Side chain choices in a nanobody against a Bacillales immunity protein

The target is an Immunity protein 30 domain-containing protein from Bacillales, with the sequence: METLIVSGRFKEVKDIYQTTDFETFKNDLLTLAYDNEHLSNYSVLVYLLFDTEDDKLHDLAFQVLSQPLCHIEGAYASSLYHAQRAVDLTDAADVKRLENLLFLNIVPEKIVSDEQAKSIAEKILVLDPTNEVAKDTLY

The starting binder is a nanobody (VHH) of 116 residues: QLQLVESGGGLVQAGGSLRLSCTASGSTYSMGWFRQGPGKEREFVAYIDSYDGNTYYADSVKGRFTISRDNAKNTLYLQMNSLKSEDTAVYYCAARDPHYFPEKVWGKGTRVTVSS

Here is the predicted structure of the unmutated complex.
């Protein structure tokens, strides 16, 4: 998979994606991104999203940008787009997708404002009253 | 400035086990282990994310090594089981500071020697 991604052979990566369990694909891609930190690890996800847009691919794009590639200028801002799309595609009912937005409040750029973070944390506590990330945001 | 200090390296027989520790001087983002064998480039070993604690391993260590962290102690661990001579290396801890990028912070390393 590494050779295909770094050489831009994204059609062949799509074949792997379509025939691989998503959690296995996700783990392999994040492992590769932590290892080599290549921008193509994000670019291949954009390619896959043009074919089929779903919340899992947006969440993976958020994770690639906000974790292994977070050193790239604009990575946190770009990860907000993906985190928000994953929330929208799940009708704001998936606590994990909402927690991603709270992470973007604590990053240096404060991509998610304090006011937005309070609103999101309140929504999380309605869905999961024991959520520690939301509690830390509010209290 | 964030500082990382590795410990727990040493001499161990093939098939043996060893546990490495890395203590951070402050809060860290994602953390990982890398290694450099004699005459080789530094290579990825394992990483643990800063969020859900998901773990990622190089193929050469899957099933034998386990990465973990204790956030209360700011300490990263690497449990190494079924050690092979190929695991002989200097092991380095790496992390990012969530409030200061773009650079990784590296420890000084701890030496692991696996004898046959």
């Amino acid at each position: 998979m590494e050779t295909l991604i770094v050489s831009g052979r994204f059609k062949e990566v799509k074949d792997i994606y379509q025939t691989t369990d998503f959690e296995t694909f996700k783990n392999d891609l994040l492992t590769l991104a932590y290892d080599n930190e290549h921008l193509s690890n994000y670019s291949v996800l954009v390619y896959l999203l043009f074919d089929t847009e779903d919340d899992k691919l947006h969440d993976l794009a958020f994770q690639v940008l906000s974790q292994p590639l977070c050193h790239i200028e604009g990575a946190y801002a770009s990860s907000l787009y993906h985190a928000q799309r994953a929330v929208d595609l799940t009708d704001a009912a998936d606590v994990k997708r909402l927690e991603n937005l709270l992470f973007l409040n604590i990053v240096p750029e404060k991509i998610v404002s304090d006011e937005q973070a309070k609103s999101i944390a309140e929504k999380i506590l309605v869905l999961d009253p024991t959520n520690e990330v939301a509690k830390d945001t509010l209290y | 400035q964030l500082q990382l200090v590795e410990s727990g390296g040493g001499l161990v027989q093939a098939g043996g086990s060893l546990r490495l520790s890395c203590t951070a001087s402050g809060s860290t983002y994602s953390m990982g282990w890398f290694r450099q064998g004699p005459g080789k480039e530094r290579e990825f070993v394992a990483y643990i994310d800063s969020y859900d604690g998901n773990t990622y391993y190089a193929d050469s260590v899957k099933g034998r090594f386990t990465i973990s962290r204790d956030n209360a102690k700011n300490t990263l661990y690497l449990q190494m089981n079924s050690l092979k001579s190929e695991d002989t290396a200097v092991y380095y801890c790496a992390a990012r500071d969530p409030h200061y990028f773009p650079e990784k912070v590296w420890g000084k390393g701890t030496r692991v020697t696996v004898s046959s």

The site spans helices and loops of the target. Binder F44, Y47 and Y56 gather around target Y34, while binder Y29 and S50 hydrogen bond to target Q67. Binder Y51 lies against target N100 and F103, binder R96 and K104 pair with target E37, and binder F101 meets target C70, Y76 and P108. Numbering runs sequentially along each chain and follows no antibody convention.

All structures and binding effects here are computed, not measured. Each step makes one substitution in the reference, the best design up to that point.

We begin with S50V, and predicted binding goes down. Binder S50 hydrogen bonds to target Q67, whereas the valine variant cannot be placed on the target with confidence. Valine has no hydroxyl and is bulkier, so the likely cost is the loss of a small polar partner for the glutamine. The starting design remains the reference.

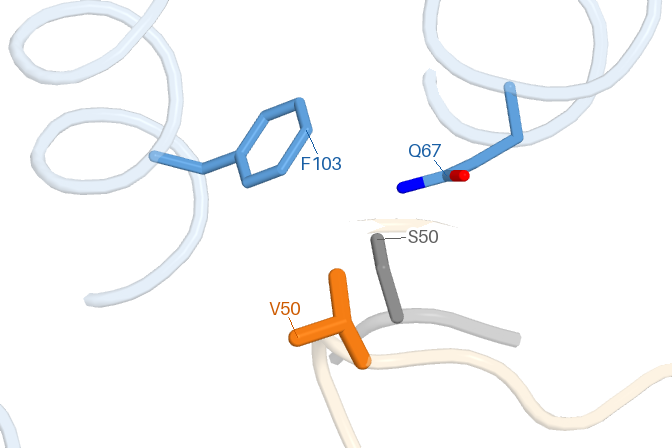
S50V near target Q67 and F103, with the old side chain in gray, the new one in orange and target residues in blue. Dashes in these pictures mark polar contacts in a single prediction; the description keeps to bonds found in a majority of the models.

Next, the Y29Q variant is assessed, and it is predicted to bind less strongly than the reference. Binder Y29 hydrogen bonds to target Q67 and the backbone of S66, and rests against target Q67, C70 and F103. No reliable arrangement emerges for glutamine. It can form hydrogen bonds, but probably cannot replace the reach and broad surface of the ring. Y29 stays.

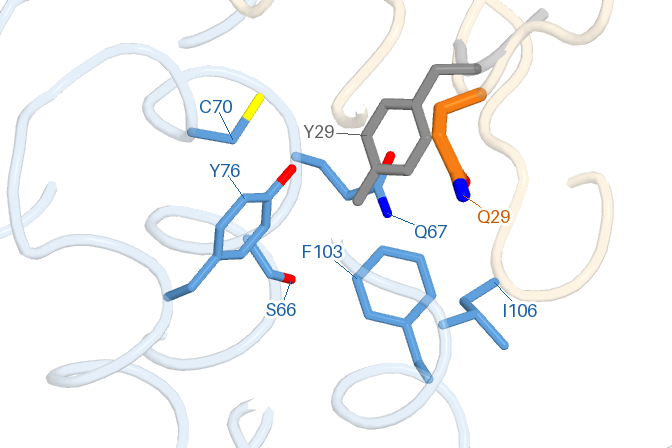
Y29Q among target S66, Q67, C70 and F103.

With F101L, the modelled interaction benefits greatly. In the binder's third hypervariable loop, phenylalanine contacts target C70, Y76 and P108; leucine keeps C70 and Y76 and gives up P108. Elsewhere, binder S30 gains hydrogen bonds to target Y34 and Q67. One reading is that the smaller, more flexible hydrophobic side chain lets the rest of the binder settle better. The F101L variant becomes the reference.

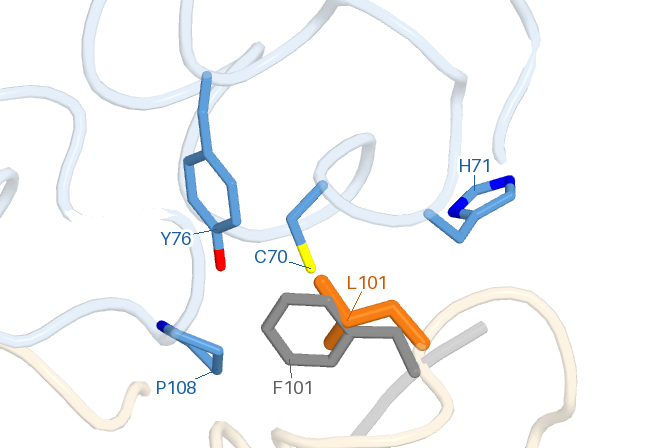
F101L beside target C70, H71, Y76 and P108.

The binder with Y56R should bind far less avidly than the reference. Binder Y56 covers L30, T31 and Y34 on a target helix, and the arginine variant yields no trustworthy complex. A flexible, charged chain is presumably a poor replacement for a ring on this largely nonpolar patch. The substitution is dropped.

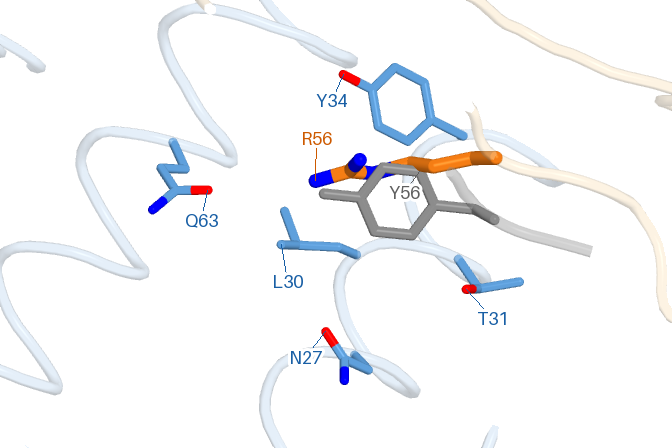
Y56R with target N27, L30, T31 and Y34.

In the P102K variant, the predicted bond with the target is stronger than in the reference. Proline only grazes target H71, and the same is true of lysine, so the contacts do not explain the gain. Replacing proline may relax the loop, or a positive charge may suit this acidic target, but both ideas are conjecture. The reference now carries F101L and P102K.

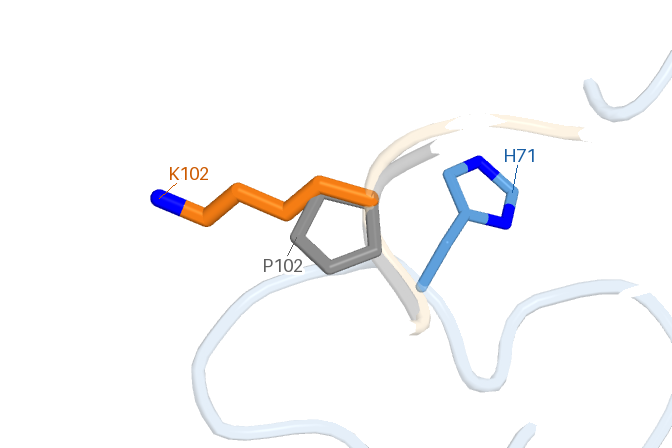
P102K next to target H71.

Judged against this reference, the Y56N variant's computed hold is much looser. Asparagine still touches target Y34 and adds a hydrogen bond to target N27, but leaves L30 and T31. The wider interface shifts too: binder K62 pairs with target D28, while binder D59 brings a like charge near it. Binder S30 loses its bond to target Y34, and binder P98 and H99 come away from target P108. The new polar contacts apparently cannot repay these losses, and Y56 is kept.

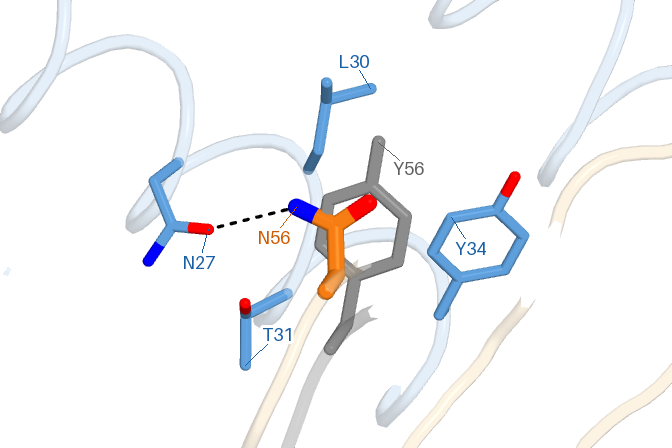
Y56N against target N27, L30, T31 and Y34.

With H99R, predicted binding falls. Binder H99 leans on target P108, whereas arginine finds no lasting partner, and neighbouring binder P98 loses its contact with that proline as well. A compact ring probably suits the proline surface better than a long charged chain. The reference is unchanged.

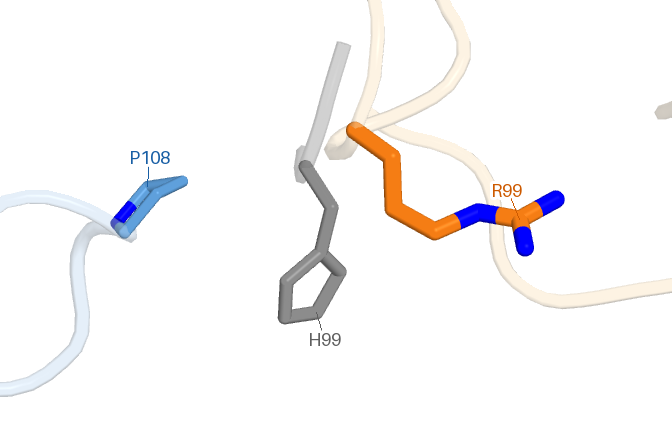
H99R beside target P108.

When the R96S variant is assessed, it is predicted to bind far less strongly than the reference. Binder R96 forms a salt bridge with target E37, and both hydrogen bonds to and lies against target H71. The serine variant has no dependable placement. Serine lacks both the charge and the length of arginine, which plausibly accounts for the drop. R96 stays.

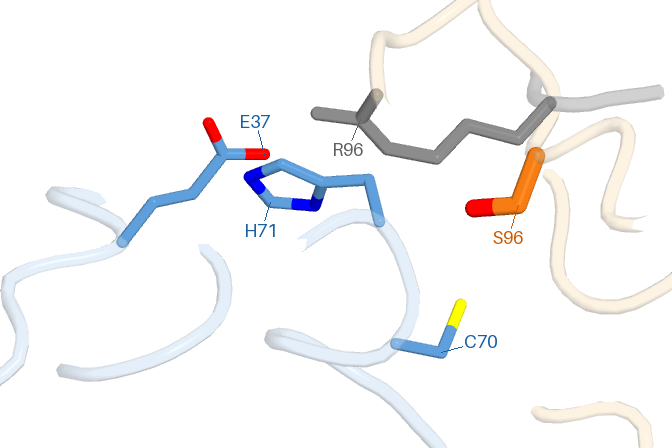
R96S with target E37, C70 and H71.

The modelled interaction between the target and the L101D variant suffers badly. In the current reference, binder L101 nestles against target C70, H71 and Y76, while aspartate keeps no stable contact. Binder H99 also parts from target P108. Burying a carboxylate is costly, and this surface seems to offer nothing in return. Leucine is retained.

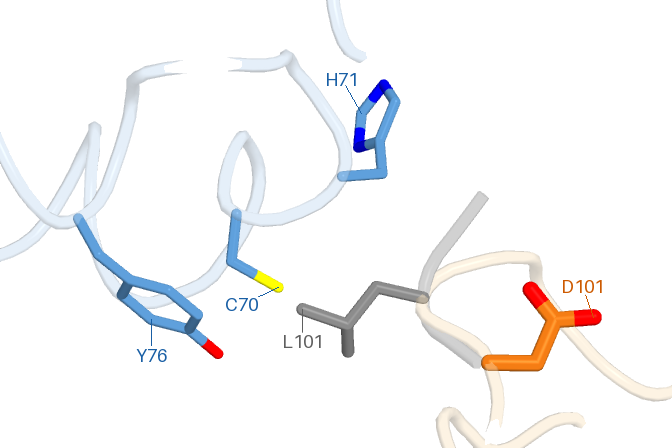
L101D near target C70, H71 and Y76.

The binder with L101F, which restores the starting residue, should bind much less avidly than the reference. Phenylalanine touches target Y76 and P108 but misses C70 and H71, and binder H99 loses target P108. This repeats the earlier comparison with K102 now present, and suggests that shape matters here as well as hydrophobicity. The reference keeps L101.

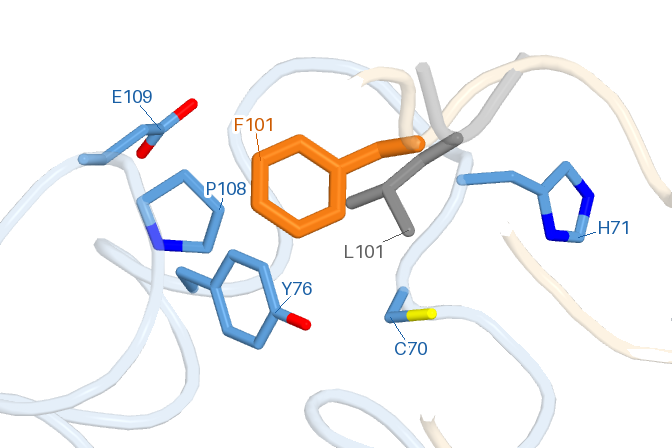
L101F among target C70, H71, Y76 and P108.

In the Y51S variant, the bond with the target is predicted to be much weaker than in the reference. Binder Y51 hydrogen bonds to both the backbone and side chain of target N100 and lies across N100 and F103. Serine retains only the F103 contact, and binder P98 slips off target P108. A hydroxyl alone seems insufficient without the ring that positions it. Y51 stays.

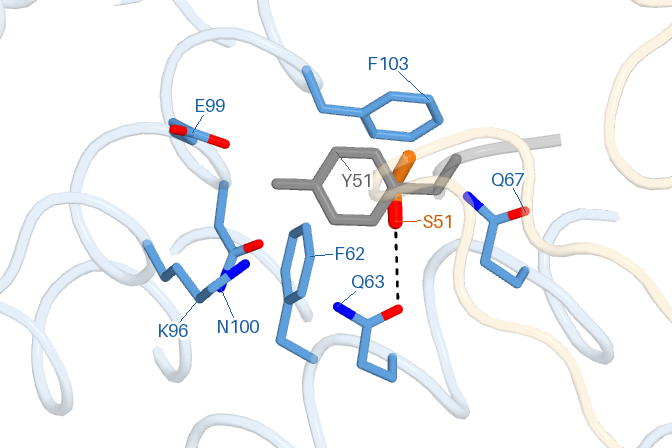
Y51S with target K96, E99, N100 and F103.

Compared with the reference, the L101A variant's expected hold is looser. Alanine maintains none of leucine's contacts with target C70, H71 and Y76, and is not adopted. The penalty is milder than for aspartate or phenylalanine, which suggests that underfilling this spot costs less than putting a charge or a large rigid ring there.

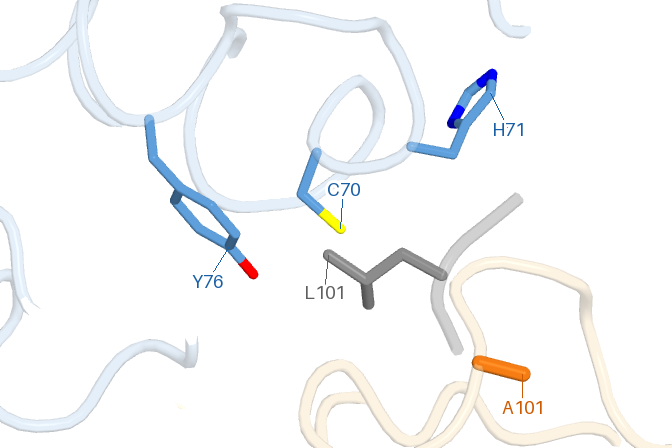
L101A beside target C70, H71 and Y76.

With Y56L, computed binding goes down sharply. Leucine touches target N27, L30 and Y34 but loses T31. Although binder F44 gains a backbone hydrogen bond to target D35, binder S30 loses its bond to target Y34, binder Y51 its bond to the side chain of target N100, and binder P98 its contact with target P108. Hydrophobicity alone appears not to keep the binder seated as before, and the reference stands.

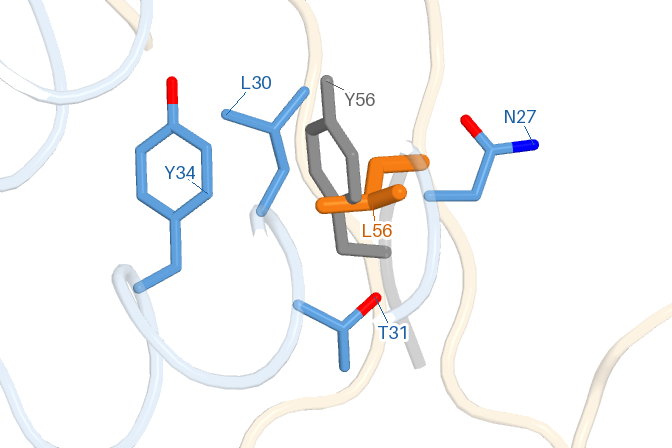
Y56L against target N27, L30, T31 and Y34.

The Y56I variant is assessed next, and is predicted to bind far less strongly than the reference. Isoleucine keeps target L30 and T31 but loses Y34. Binder Y29 gains contact with target V107 and binder F44 a backbone hydrogen bond to target D35, while binder Y51 leaves target N100 entirely and touches V133. A change of shape at one position seems able to dislodge an anchor elsewhere. Tyrosine is kept.

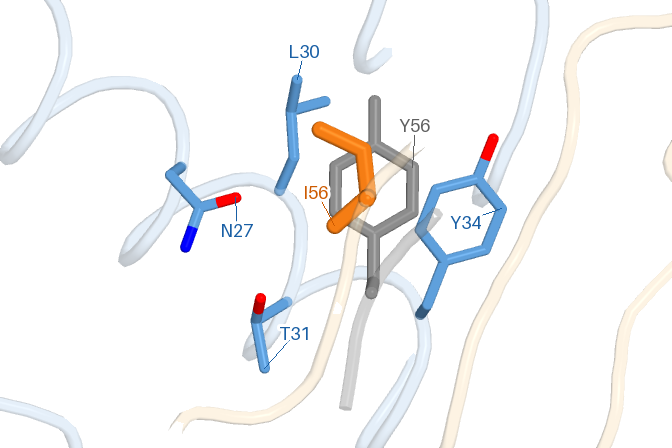
Y56I near target N27, L30, T31 and Y34.

With H99P, the predicted interaction suffers. Proline does not sustain histidine's contact with target P108, and binder P98 loses it too. Binder Y51 picks up target Q63 but loses its bond to the backbone of target N100, and binder S30 no longer bonds to target Y34. Since both arginine and proline draw the loop off P108, that contact probably contributes. H99 stays.

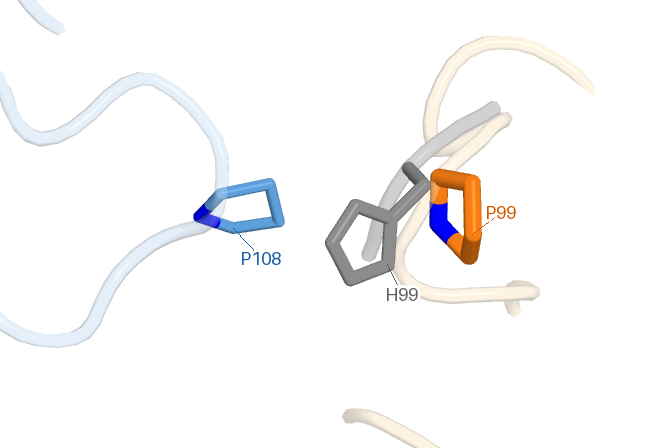
H99P next to target P108.

The binder with Y56H should bind less avidly than the reference. Histidine preserves the contacts with target L30, T31 and Y34 and adds a hydrogen bond to T31, while binder D49 and Y51 gain contacts with target Y34 and Q67, respectively. These contacts do not explain the decline. It is, however, smaller than with arginine, asparagine, leucine or isoleucine, consistent with a preference for a flat aromatic ring, ideally the larger one. The reference is unchanged.

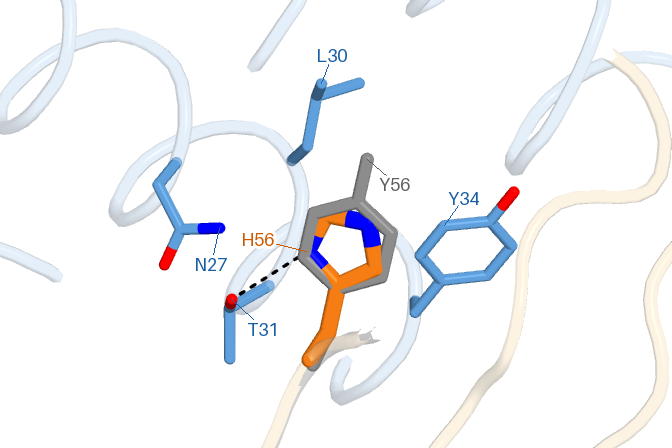
Y56H with target N27, L30, T31 and Y34.

In the R96L variant, the modelled bond with the target is far weaker than in the reference. Arginine engages target E37 and H71, whereas with leucine the binder's position is uncertain. Leucine offers more nonpolar bulk than serine yet also fares very poorly, which points to arginine's long, charged, hydrogen-bonding side chain as the useful feature. R96 is retained.

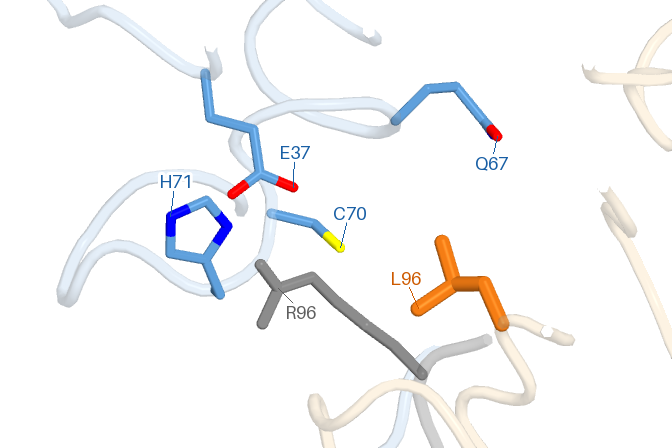
R96L among target E37, Q67, C70 and H71.

The best design overall carries F101L and P102K, and is predicted to bind far better than the start, with a confidently modelled interface. Its sequence is: QLQLVESGGGLVQAGGSLRLSCTASGSTYSMGWFRQGPGKEREFVAYIDSYDGNTYYADSVKGRFTISRDNAKNTLYLQMNSLKSEDTAVYYCAARDPHYLKEKVWGKGTRVTVSS

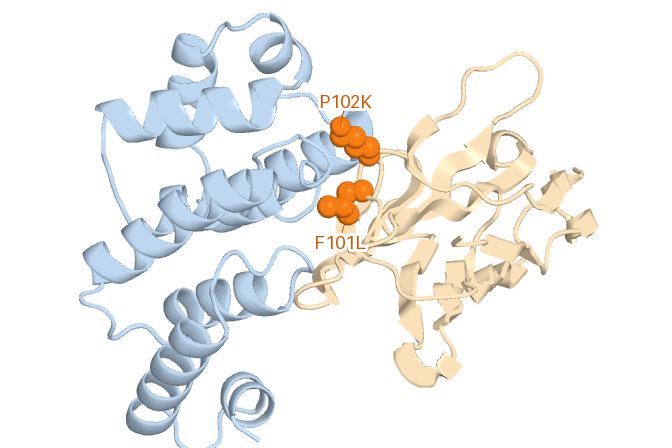
The final complex, with the target in pale blue, the binder in pale orange and the side chains from F101L and P102K as orange spheres.

For this target, the predictions favor an interface carried by binder Y56, Y51, R96 and L101. They favor tyrosine at 56 to cover target L30, T31 and Y34, tyrosine at 51 to reach target N100 and F103, and arginine at 96 to engage target E37 and H71. At 101 they favor a medium-sized aliphatic side chain against target C70, H71 and Y76. In support, they prefer tyrosine at binder position 29, a small polar serine at 50 facing target Q67, and histidine at 99 beside target P108. Lysine is preferred to proline at binder position 102, for reasons that remain unclear.

The predictions argue against trading the binder's tyrosines for nonaromatic side chains, shortening and neutralizing R96, or putting an acid, a large ring or a very small residue at 101. They also caution against judging a substitution by the contacts it adds, since several variants gain a hydrogen bond and are still expected to bind less well.